The target is a GreA/GreB transcription elongation factor C-terminal domain-containing protein from Burkholderiales: MTTPSPLPLADAERLLTELDHQRLRRHASSHGALRDLLDNADLLPSPQLPGDVVSMNSEVEVLEPGSGRLQRLTLCYPAEADAEQGRISVLSPVGLSLLGRAVGSQARWQAGQGAVGALHIRALRYQPEAAGDFHR

The starting binder is a 118-residue nanobody: EVQLVESGGGVVQPGGSLRLSCAASGFIFHFSDEAWYRQAAGIERELIASINFGGKTNYVDSVKGRFTISRDNSENTMYLQMNSLRAEDTGLYYCARYDLFEEDGDYWGQGTLVTVSS

Backbone model:
């Protein structure tokens, strides 16, 4: 049975820290979309990550295109997820679409041939790397 | 746990109309994509209509102009209005919901049967 879950669009390269890439690799064997993201990502040491790129544990402000509504989300590892508190797993469709993308771009996903969903990445409220939190 | 229950299927003559409903219960996250699929006998389940969390719709060519997907977030219910039904529309219709903030957030109903025959 075909199960066309929403998947991030492969329409842009992602920029990750080497640390985030290493930590996320443990999840990749069971998550093909994450594996594809990690295999195609450009890597930088944590101190060199641009301050406008969504990294693990970043707090991101996103805008819904149709409504104009702003949401604050924290991108986290799966064990720390709490969607009601805005803490979303990196393995979720939105989480996979956000990781490694810059402010000003869109996180995009699609289920099969369905409509493309998108959130505009408006701002980073917190990025561990910009704050000097290189071990978070 | 989210549960989806379809209703509104039945037997209808060609050219007729039906409205399918898909009611959701449990924790409802408004960041979800929703869809209708159909499965005719001996054929793989196919996506026919979708609506994203922002309300943008998409349809396969075979139903475009005849079917309309919609949803009512206040009732946690999605609909499929099917007009100008044809024999080839016969099949089991499933609703699906994809909660976009969950890693395993896909949910399916059990299906409702639509039979188009004279």
């Amino acid at each position: 049975m075909t199960t066309p879950s929403p998947l991030p669009l492969a329409d842009a390269e992602r920029l990750l820290t080497e640390l985030d890439h290493q930590r996320l690799r443990r999840h990749a064997s069971s998550h093909g979309a994450l594996r594809d993201l990690l295999d195609n990502a450009d890597l930088l040491p944590s101190p060199q990550l641009p301050g406008d790129v969504v990294s693990m544990n970043s707090e991101v402000e996103v805008l819904e295109p149709g409504s104009g509504r702003l949401q604050r989300l924290t991108l986290c590892y799966p064990a720390e997820a709490d969607a009601e508190q805005g803490r979303i797993s990196v393995l979720s469709p939105v989480g996979l679409s956000l990781l490694g993308r810059a402010v000003g771009s869109q996180a995009r996903w699609q289920a099969g041939q369905g409509a493309v969903g998108a959130l505009h990445i408006r701002a980073l409220r917190y990025q561990p790397e910009a704050a000097g939190d290189f071990h978070r | 746990e989210v549960q989806l229950v379809e209703s509104g299927g039945g037997v209808v003559q060609p050219g007729g109309s039906l409205r399918l409903s898909c009611a959701a219960s449990g924790f409802i996250f408004h960041f979800s994509d929703e869809a209708w699929y159909r499965q005719a006998a001996g054929i793989e389940r196919e996506l026919i209509a979708s609506i994203n969390f922002g309300g943008k719709t998409n349809y396969v060519d075979s139903v475009k102009g005849r079917f309309t997907i919609s949803r009512d977030n206040s009732e946690n219910t999605m609909y499929l209005q099917m007009n100008s039904l044809r024999a080839e529309d016969t099949g089991l219709y499933y609703c699906a919901r994809y909660d976009l903030f969950e890693e395993d957030g896909d949910y399916w109903g059990q299906g409702t049967l639509v039979t188009v025959s004279s």

The target site combines strand residues such as Glu64, Gln71, Leu73, Ile88, Trp109 and Leu119, the helical pair Pro93 and Val94, the N-terminal tail through Pro6, and loops around Glu84 and Ala115. Numbering runs sequentially along each chain, not by an antibody scheme. All structures and binding outcomes here are computed, not measured.

Each mutant is built on the best design so far, called the working design. Initially that is the starting nanobody, which cannot be placed reliably on the target.

Q: Should I expect Tyr98→Lys with Asp106→Ile to leave binding intact, or alter it?

A: Alter it, for the worse, by prediction. Neither the starting binder nor this CDR3 mutant has a dependable pose, so contacts cannot explain why. Both changes are dropped.

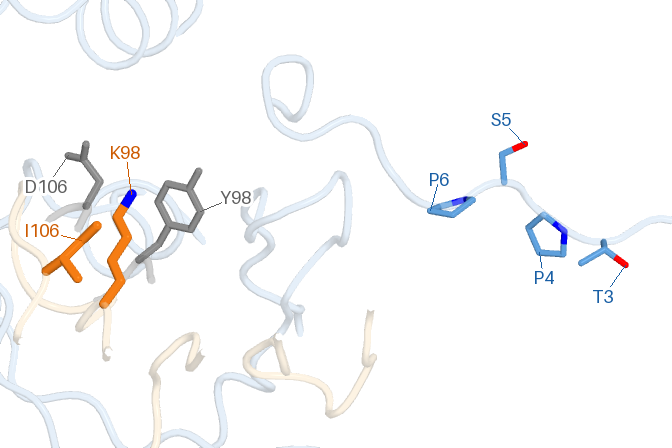
Tyr98→Lys and Asp106→Ile near target Thr3 to Pro6, with old side chains gray, new ones orange and target residues blue. These views use one predicted model apiece and draw its polar contacts as dashes; the text goes by what most predictions agree on, which may be fewer bonds.

Q: How does Ile28→Thr alter the interaction with the target?

A: The predicted interaction is enhanced, and this becomes the working design. The binder now takes a credible pose, although Thr28, in CDR1, makes no consistent target contact that would explain the gain.

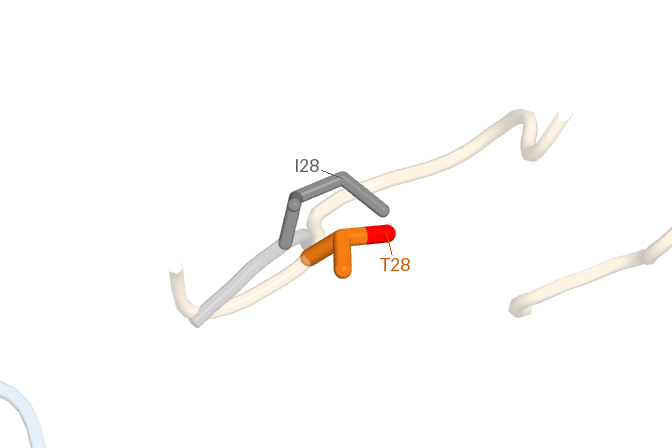
Ile28→Thr, with no target residue close enough to draw.

Q: Which word fits binding with Ser50→Thr and Phe53→Arg: stronger or weaker?

A: Much weaker, as modelled, and the pair is discarded. In CDR2, Ser50 hydrogen-bonds to the backbone of target Ala115, while Phe53 rests against target Glu64, Trp109 and Leu119. The mutant has no reliable pose. Arginine may suit that largely nonpolar patch poorly, but neither change is tested alone.

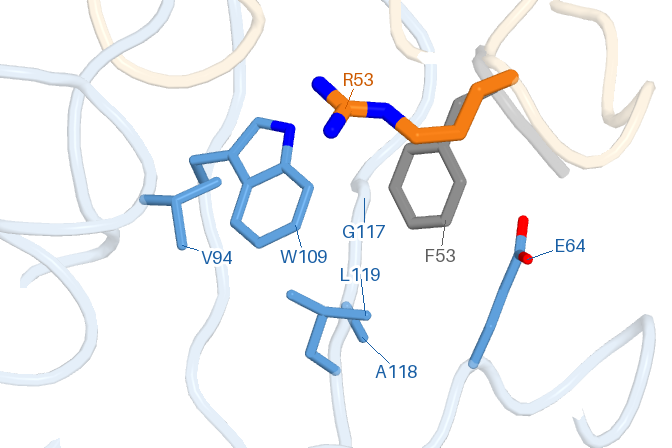
Phe53→Arg laid onto the earlier pose, beside target Glu64, Trp109 and Leu119.

Q: Does the Tyr98→Arg mutant outperform the working design at binding?

A: No, it is predicted to underperform, so tyrosine stays. Its ring lies against target Ser5 and Pro6, whereas with arginine in this sequence the binder's placement becomes uncertain.

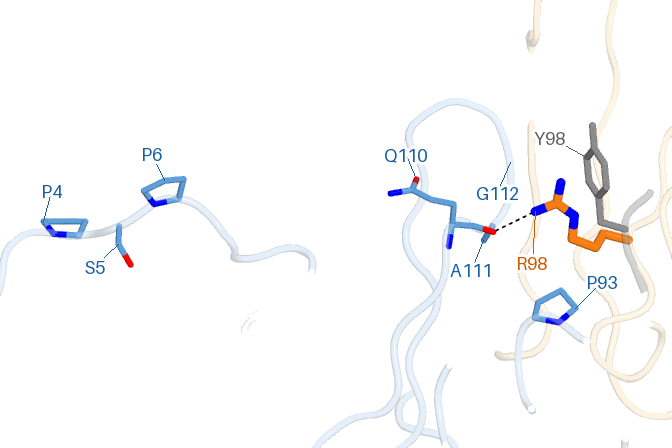
Tyr98→Arg with target Pro4, Ser5, Pro6 and Pro93.

Q: Could you tell me whether Tyr98→Val with Glu102→Arg makes the binder hold more tightly or more loosely?

A: More loosely in the prediction, and neither change is kept. The pair removes the ring beside target Ser5 and Pro6 and reverses the charge of a CDR3 residue that grazes target Ser92 and Pro93. No trustworthy pose remains to show which matters.

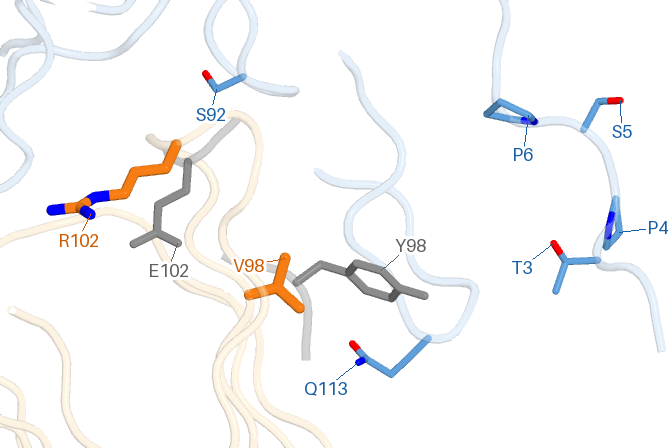
Tyr98→Val and Glu102→Arg with target Ser5, Pro6 and Ser92.

Q: Should I expect Phe31→Ile with Glu102→Val to preserve binding, or shift it?

A: Expect a shift for the better; both enter the working design. In CDR1, Phe31 meets target Glu64, Gln71 and Leu119, while the smaller isoleucine keeps only Leu119. Val102 skims target Ser92 and Pro93, as glutamate does, plus Ala83, and binder Glu103 gains a hydrogen bond to target Ser89. The loops may settle better, though neither change can claim the credit alone.

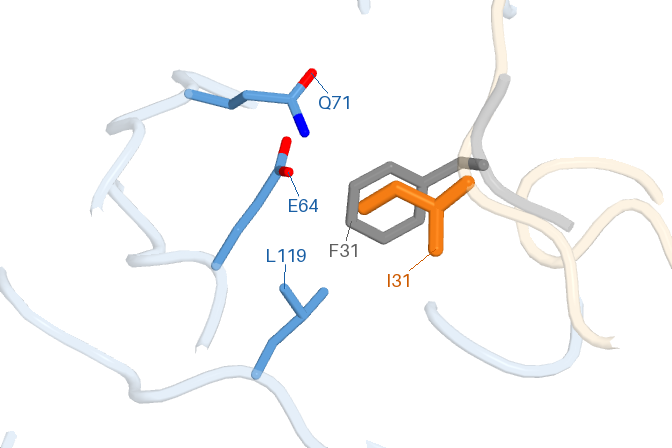
Phe31→Ile with target Glu64, Gln71 and Leu119.

Q: How do Asp33→Met and Phe53→Leu affect the interaction?

A: The computed interaction is diminished, so both are set aside. Asp33, in CDR1, hydrogen-bonds to target Trp109; methionine trades that for contact with target Ala111 and Ala115. Phe53 spans target Glu64, Pro65, Trp109 and Gly117 to Leu119, but leucine reaches only Trp109. The lost bond and coverage plausibly outweigh the gains, which include binder Ile31 meeting target Gln71.

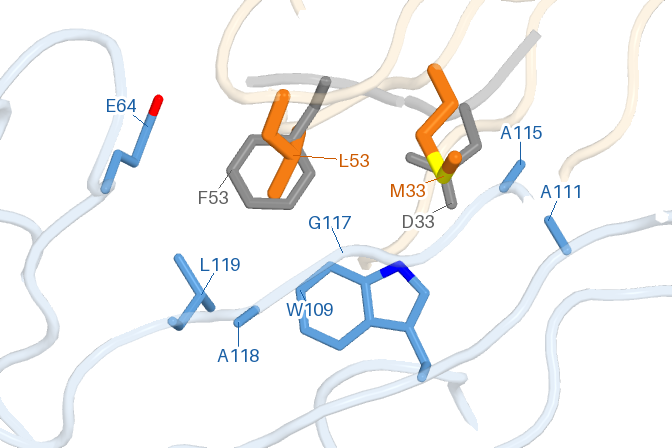
Phe53→Leu and Asp33→Met with target Trp109, Ala111, Ala115 and Leu119.

Q: Is binding stronger or weaker with Ile31→His and Asp106→His?

A: Neither; it is predicted to be about equal, and the working design stands. His31 gives up target Leu119 for glancing contact with target Arg69 and Gln71. His106, unlike the unengaged aspartate, sits against target Ser5 and hydrogen-bonds to it, while binder Glu103 loses its bond to target Ser89. Gains and losses may cancel.

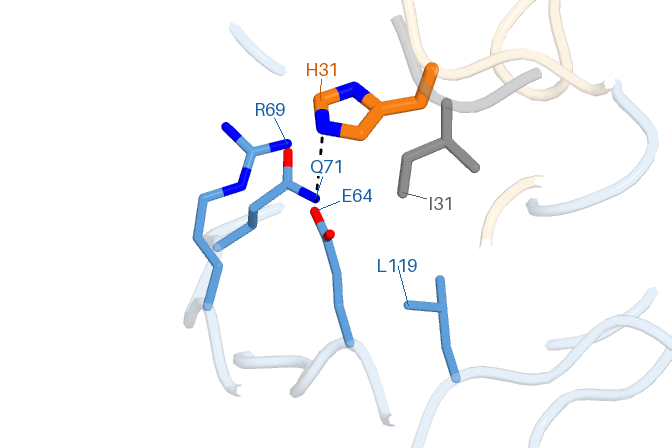
Ile31→His with target Glu64, Arg69, Gln71 and Leu119.

Q: Does the Asn52→Ile mutant bind better than the working design?

A: No, they perform alike in the model, and asparagine stays. This CDR2 residue touches target Ala115 and hydrogen-bonds to the backbone of target Val116. Isoleucine leans on both, so nonpolar contact perhaps compensates for that bond. The bond from binder Glu103 to target Ser89 also disappears.

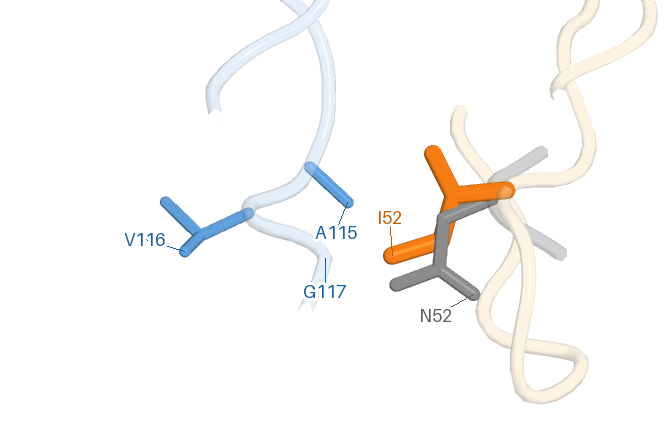
Asn52→Ile with target Ala115, Val116 and Gly117.

Q: Would you say the Thr28→Arg mutant binds more tightly or more loosely?

A: More loosely, as computed, so threonine remains. By now Thr28 touches target Glu84 and hydrogen-bonds to it. Arginine contacts target Ala83 and Glu84 and bonds to both backbones, so the contacts do not explain the decline.

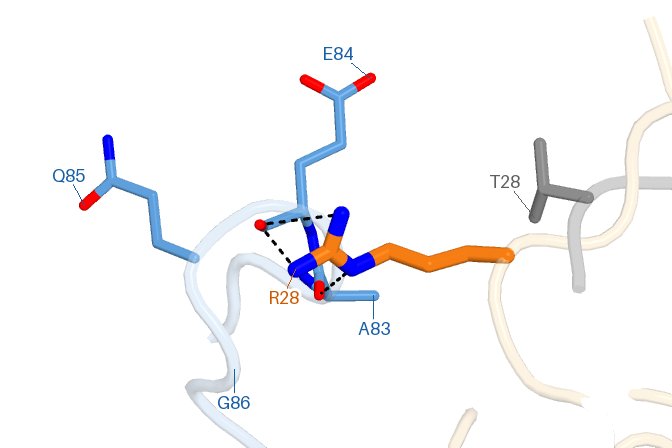
Thr28→Arg with target Ala83 to Gly86.

Q: Should I expect binding to hold steady or move with His30→Val and Tyr98→Phe?

A: Expect it to move for the worse; the pair is dropped. His30, in CDR1, brushes target Ala83 and Glu84, whereas valine finds no lasting partner. Phe98 keeps tyrosine's contact with target Pro6, and binder Asp106 gains a hydrogen bond to target Ser5. These small differences offer no clear cause.

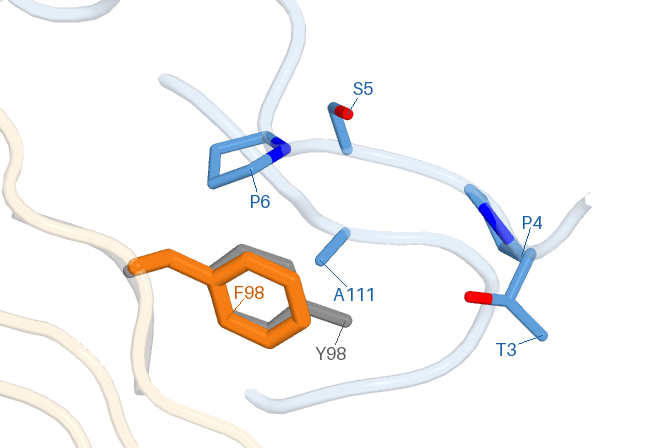
Tyr98→Phe with target Thr3 to Pro6 and Ala111.

Q: What do Tyr98→Arg and Phe101→Leu do to the interaction?

A: They enhance it in the prediction, and both join the working design. Arg98 keeps the contact with target Pro6 and adds hydrogen bonds to the backbone of target Thr3 and Pro4, a natural role for a long donor side chain. Leu101, also in CDR3, covers target Leu73, Ile88 and Val94 as phenylalanine does, and binder Phe29 gains contact with target Gln71 and Gly86. Since Tyr98→Arg alone fares worse in an earlier design, its value seems to depend on Leu101 or the intervening changes.

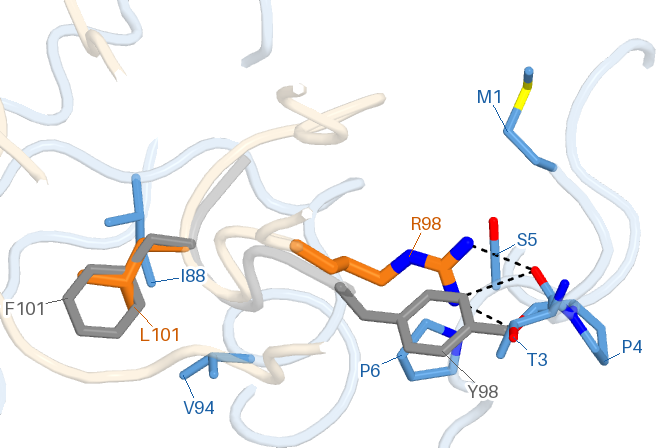
Phe101→Leu and Tyr98→Arg with target Thr3, Pro4, Pro6, Ile88 and Val94.

Q: Stronger or weaker: which describes binding with Ile31→Asp and Leu100→Tyr?

A: Far weaker by prediction, with no dependable pose; neither is kept. Leu100, in CDR3, nestles among target Pro6, Pro93 and Trp109 and shares a backbone hydrogen bond with target Val94. Ile31 lightly meets target Glu64, Gln71 and Val94. Tyrosine may crowd its niche, aspartate may repel target Glu64, or both.

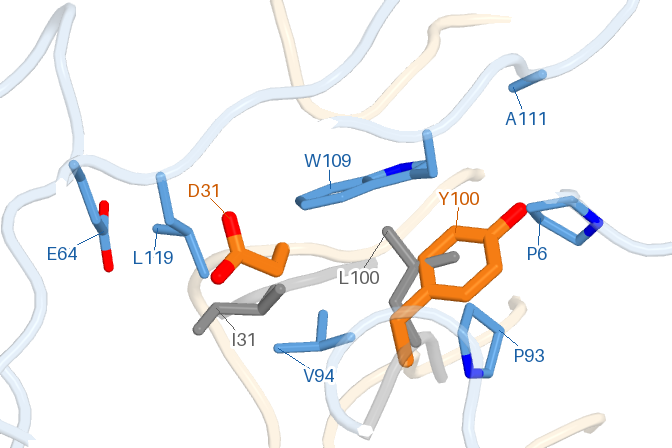
Leu100→Tyr and Ile31→Asp laid onto the earlier pose, near target Pro6, Glu64, Pro93 and Trp109.

Q: Does the mutant with Arg98→Leu and Leu100→Arg outperform the working design?

A: No, its modelled binding is much poorer, and it is discarded. A leucine side chain cannot supply Arg98's bonds to the target's tail, and Arg100 brings charge to the nonpolar niche at target Pro6, Pro93 and Trp109. Either could explain why the pose becomes uncertain.

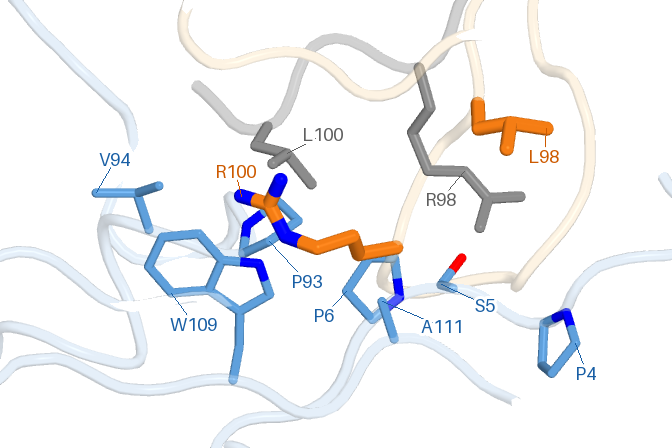
Leu100→Arg and Arg98→Leu laid onto the earlier pose, near target Pro4, Pro6, Pro93 and Trp109.

Q: Could you tell me whether Asp104→Gly with Asp106→Leu tightens or loosens binding?

A: It tightens predicted binding, and both CDR3 changes carry forward. Position 104 has no regular partner before or after, and position 106 merely shifts from grazing target Met1 to grazing target Thr3. Binder Asn52 gains a hydrogen bond to the backbone of target Ala115. The benefit may be indirect, through loop shape or reduced negative charge.

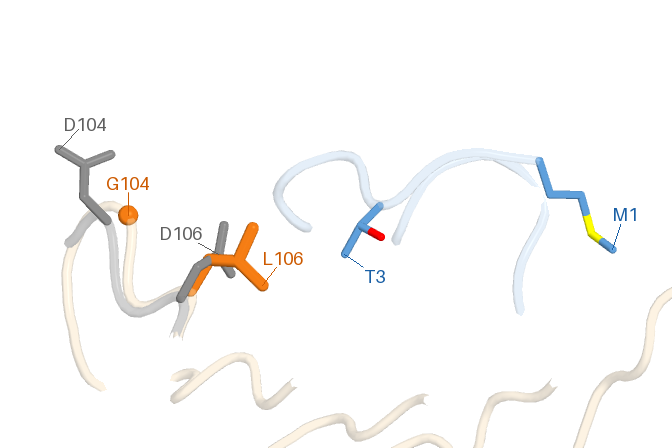
Asp106→Leu and Asp104→Gly with target Met1 and Thr3.

Q: Should I expect Tyr59→His with Leu101→Asp to leave binding intact, or alter it?

A: Expect it to worsen greatly; the working design stands. Tyr59, in CDR2, has no consistent target contact, but Leu101 covers target Leu73, Ile88 and Val94. The mutant cannot be placed reliably, and the cost of burying a carboxylate on that hydrophobic patch is the likelier cause.

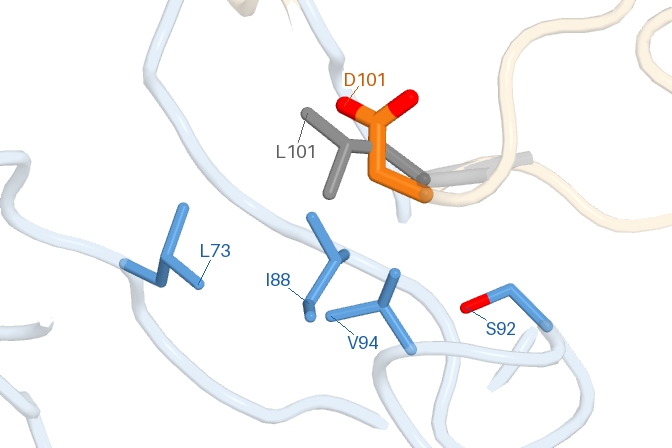
Leu101→Asp with target Leu73, Ile88, Ser92 and Val94.

Q: How do Phe53→Gly and Leu101→Phe alter the interaction?

A: The predicted interaction is sharply diminished, and both are dropped. Glycine loses the ring's contacts with target Glu64, Trp109 and Leu119, while Phe101 keeps leucine's partners. CDR1 also shifts: Thr28 gives up its bond and contact with target Glu84 to touch target Ala83, Phe29 meets target Ile88, and His30 meets target Arg69. Earlier working designs tolerate Phe101, so the missing ring at 53 is the main suspect.

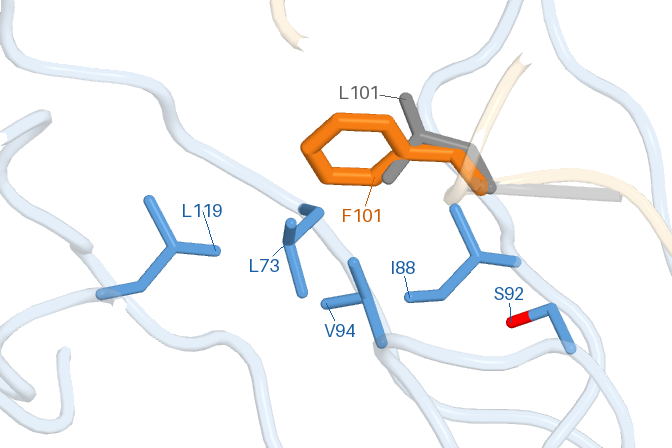
Leu101→Phe with target Leu73, Ile88, Val94 and Leu119.

Q: Is binding stronger or weaker with Tyr59→Phe and Val102→Ser?

A: Much weaker, as computed, and neither is adopted. Tyr59 has no steady partner, and Val102 only skims target Ala83, Ser92 and Pro93. Such sparse contacts do not explain why the mutant lacks a reliable pose.

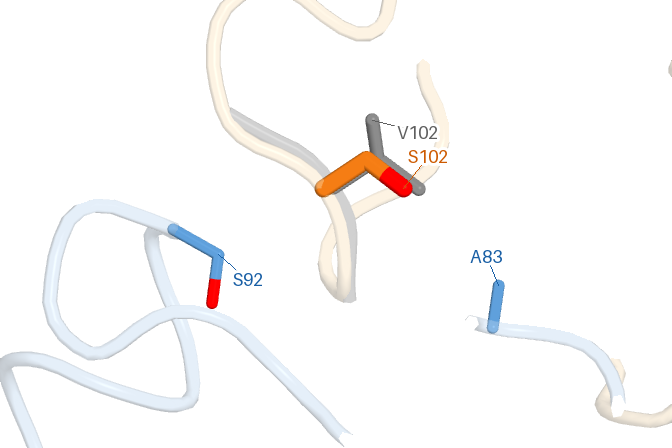
Val102→Ser with target Ala83 and Ser92.

The best design overall carries Ile28→Thr, Phe31→Ile, Tyr98→Arg, Phe101→Leu, Glu102→Val, Asp104→Gly and Asp106→Leu. It has a confidently modelled interface and is predicted to bind far better than the start.

Its sequence is: EVQLVESGGGVVQPGGSLRLSCAASGFTFHISDEAWYRQAAGIERELIASINFGGKTNYVDSVKGRFTISRDNSENTMYLQMNSLRAEDTGLYYCARRDLLVEGGLYWGQGTLVTVSS

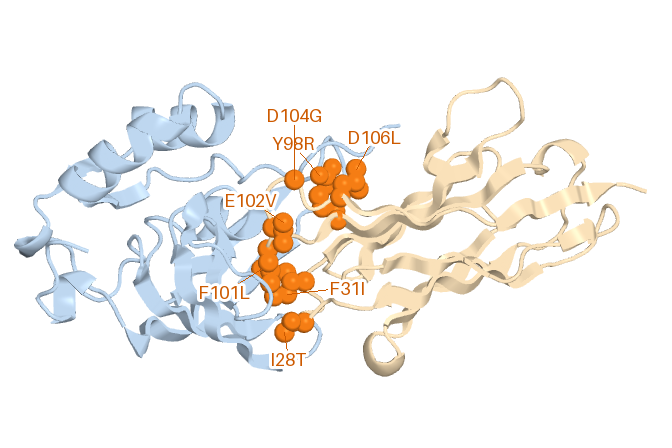
The final complex, with the target pale blue, the binder pale orange and side chains that differ from the start as orange spheres.

The predictions favor a binder that covers this target's nonpolar patches with well-sized hydrophobic side chains: an aromatic ring at 53 against target Trp109 and Leu119, leucine at 100 among target Pro6, Pro93 and Trp109, and leucine at 101 on target Leu73, Ile88 and Val94. Binder Phe29 and Ile31 extend that surface.

Around it, they favor hydrogen bonds to the target's backbone: from binder Thr28 to Glu84, binder Asn52 to Ala115 and Val116, the main chain of binder Leu100 to Val94 and, in the final sequence context, binder Arg98 to Thr3 and Pro4. Position 52 also tolerates isoleucine where tested. Replacing the acids at 102, 104 and 106 with valine, glycine and leucine accompanies predicted gains despite little direct contact.

They disfavor charge at binder positions 53, 100 and 101, a smaller residue at 53, tyrosine at 100, arginine at 28, and serine or arginine at 102. Most of these warnings come from paired changes, so they are inferences about each position.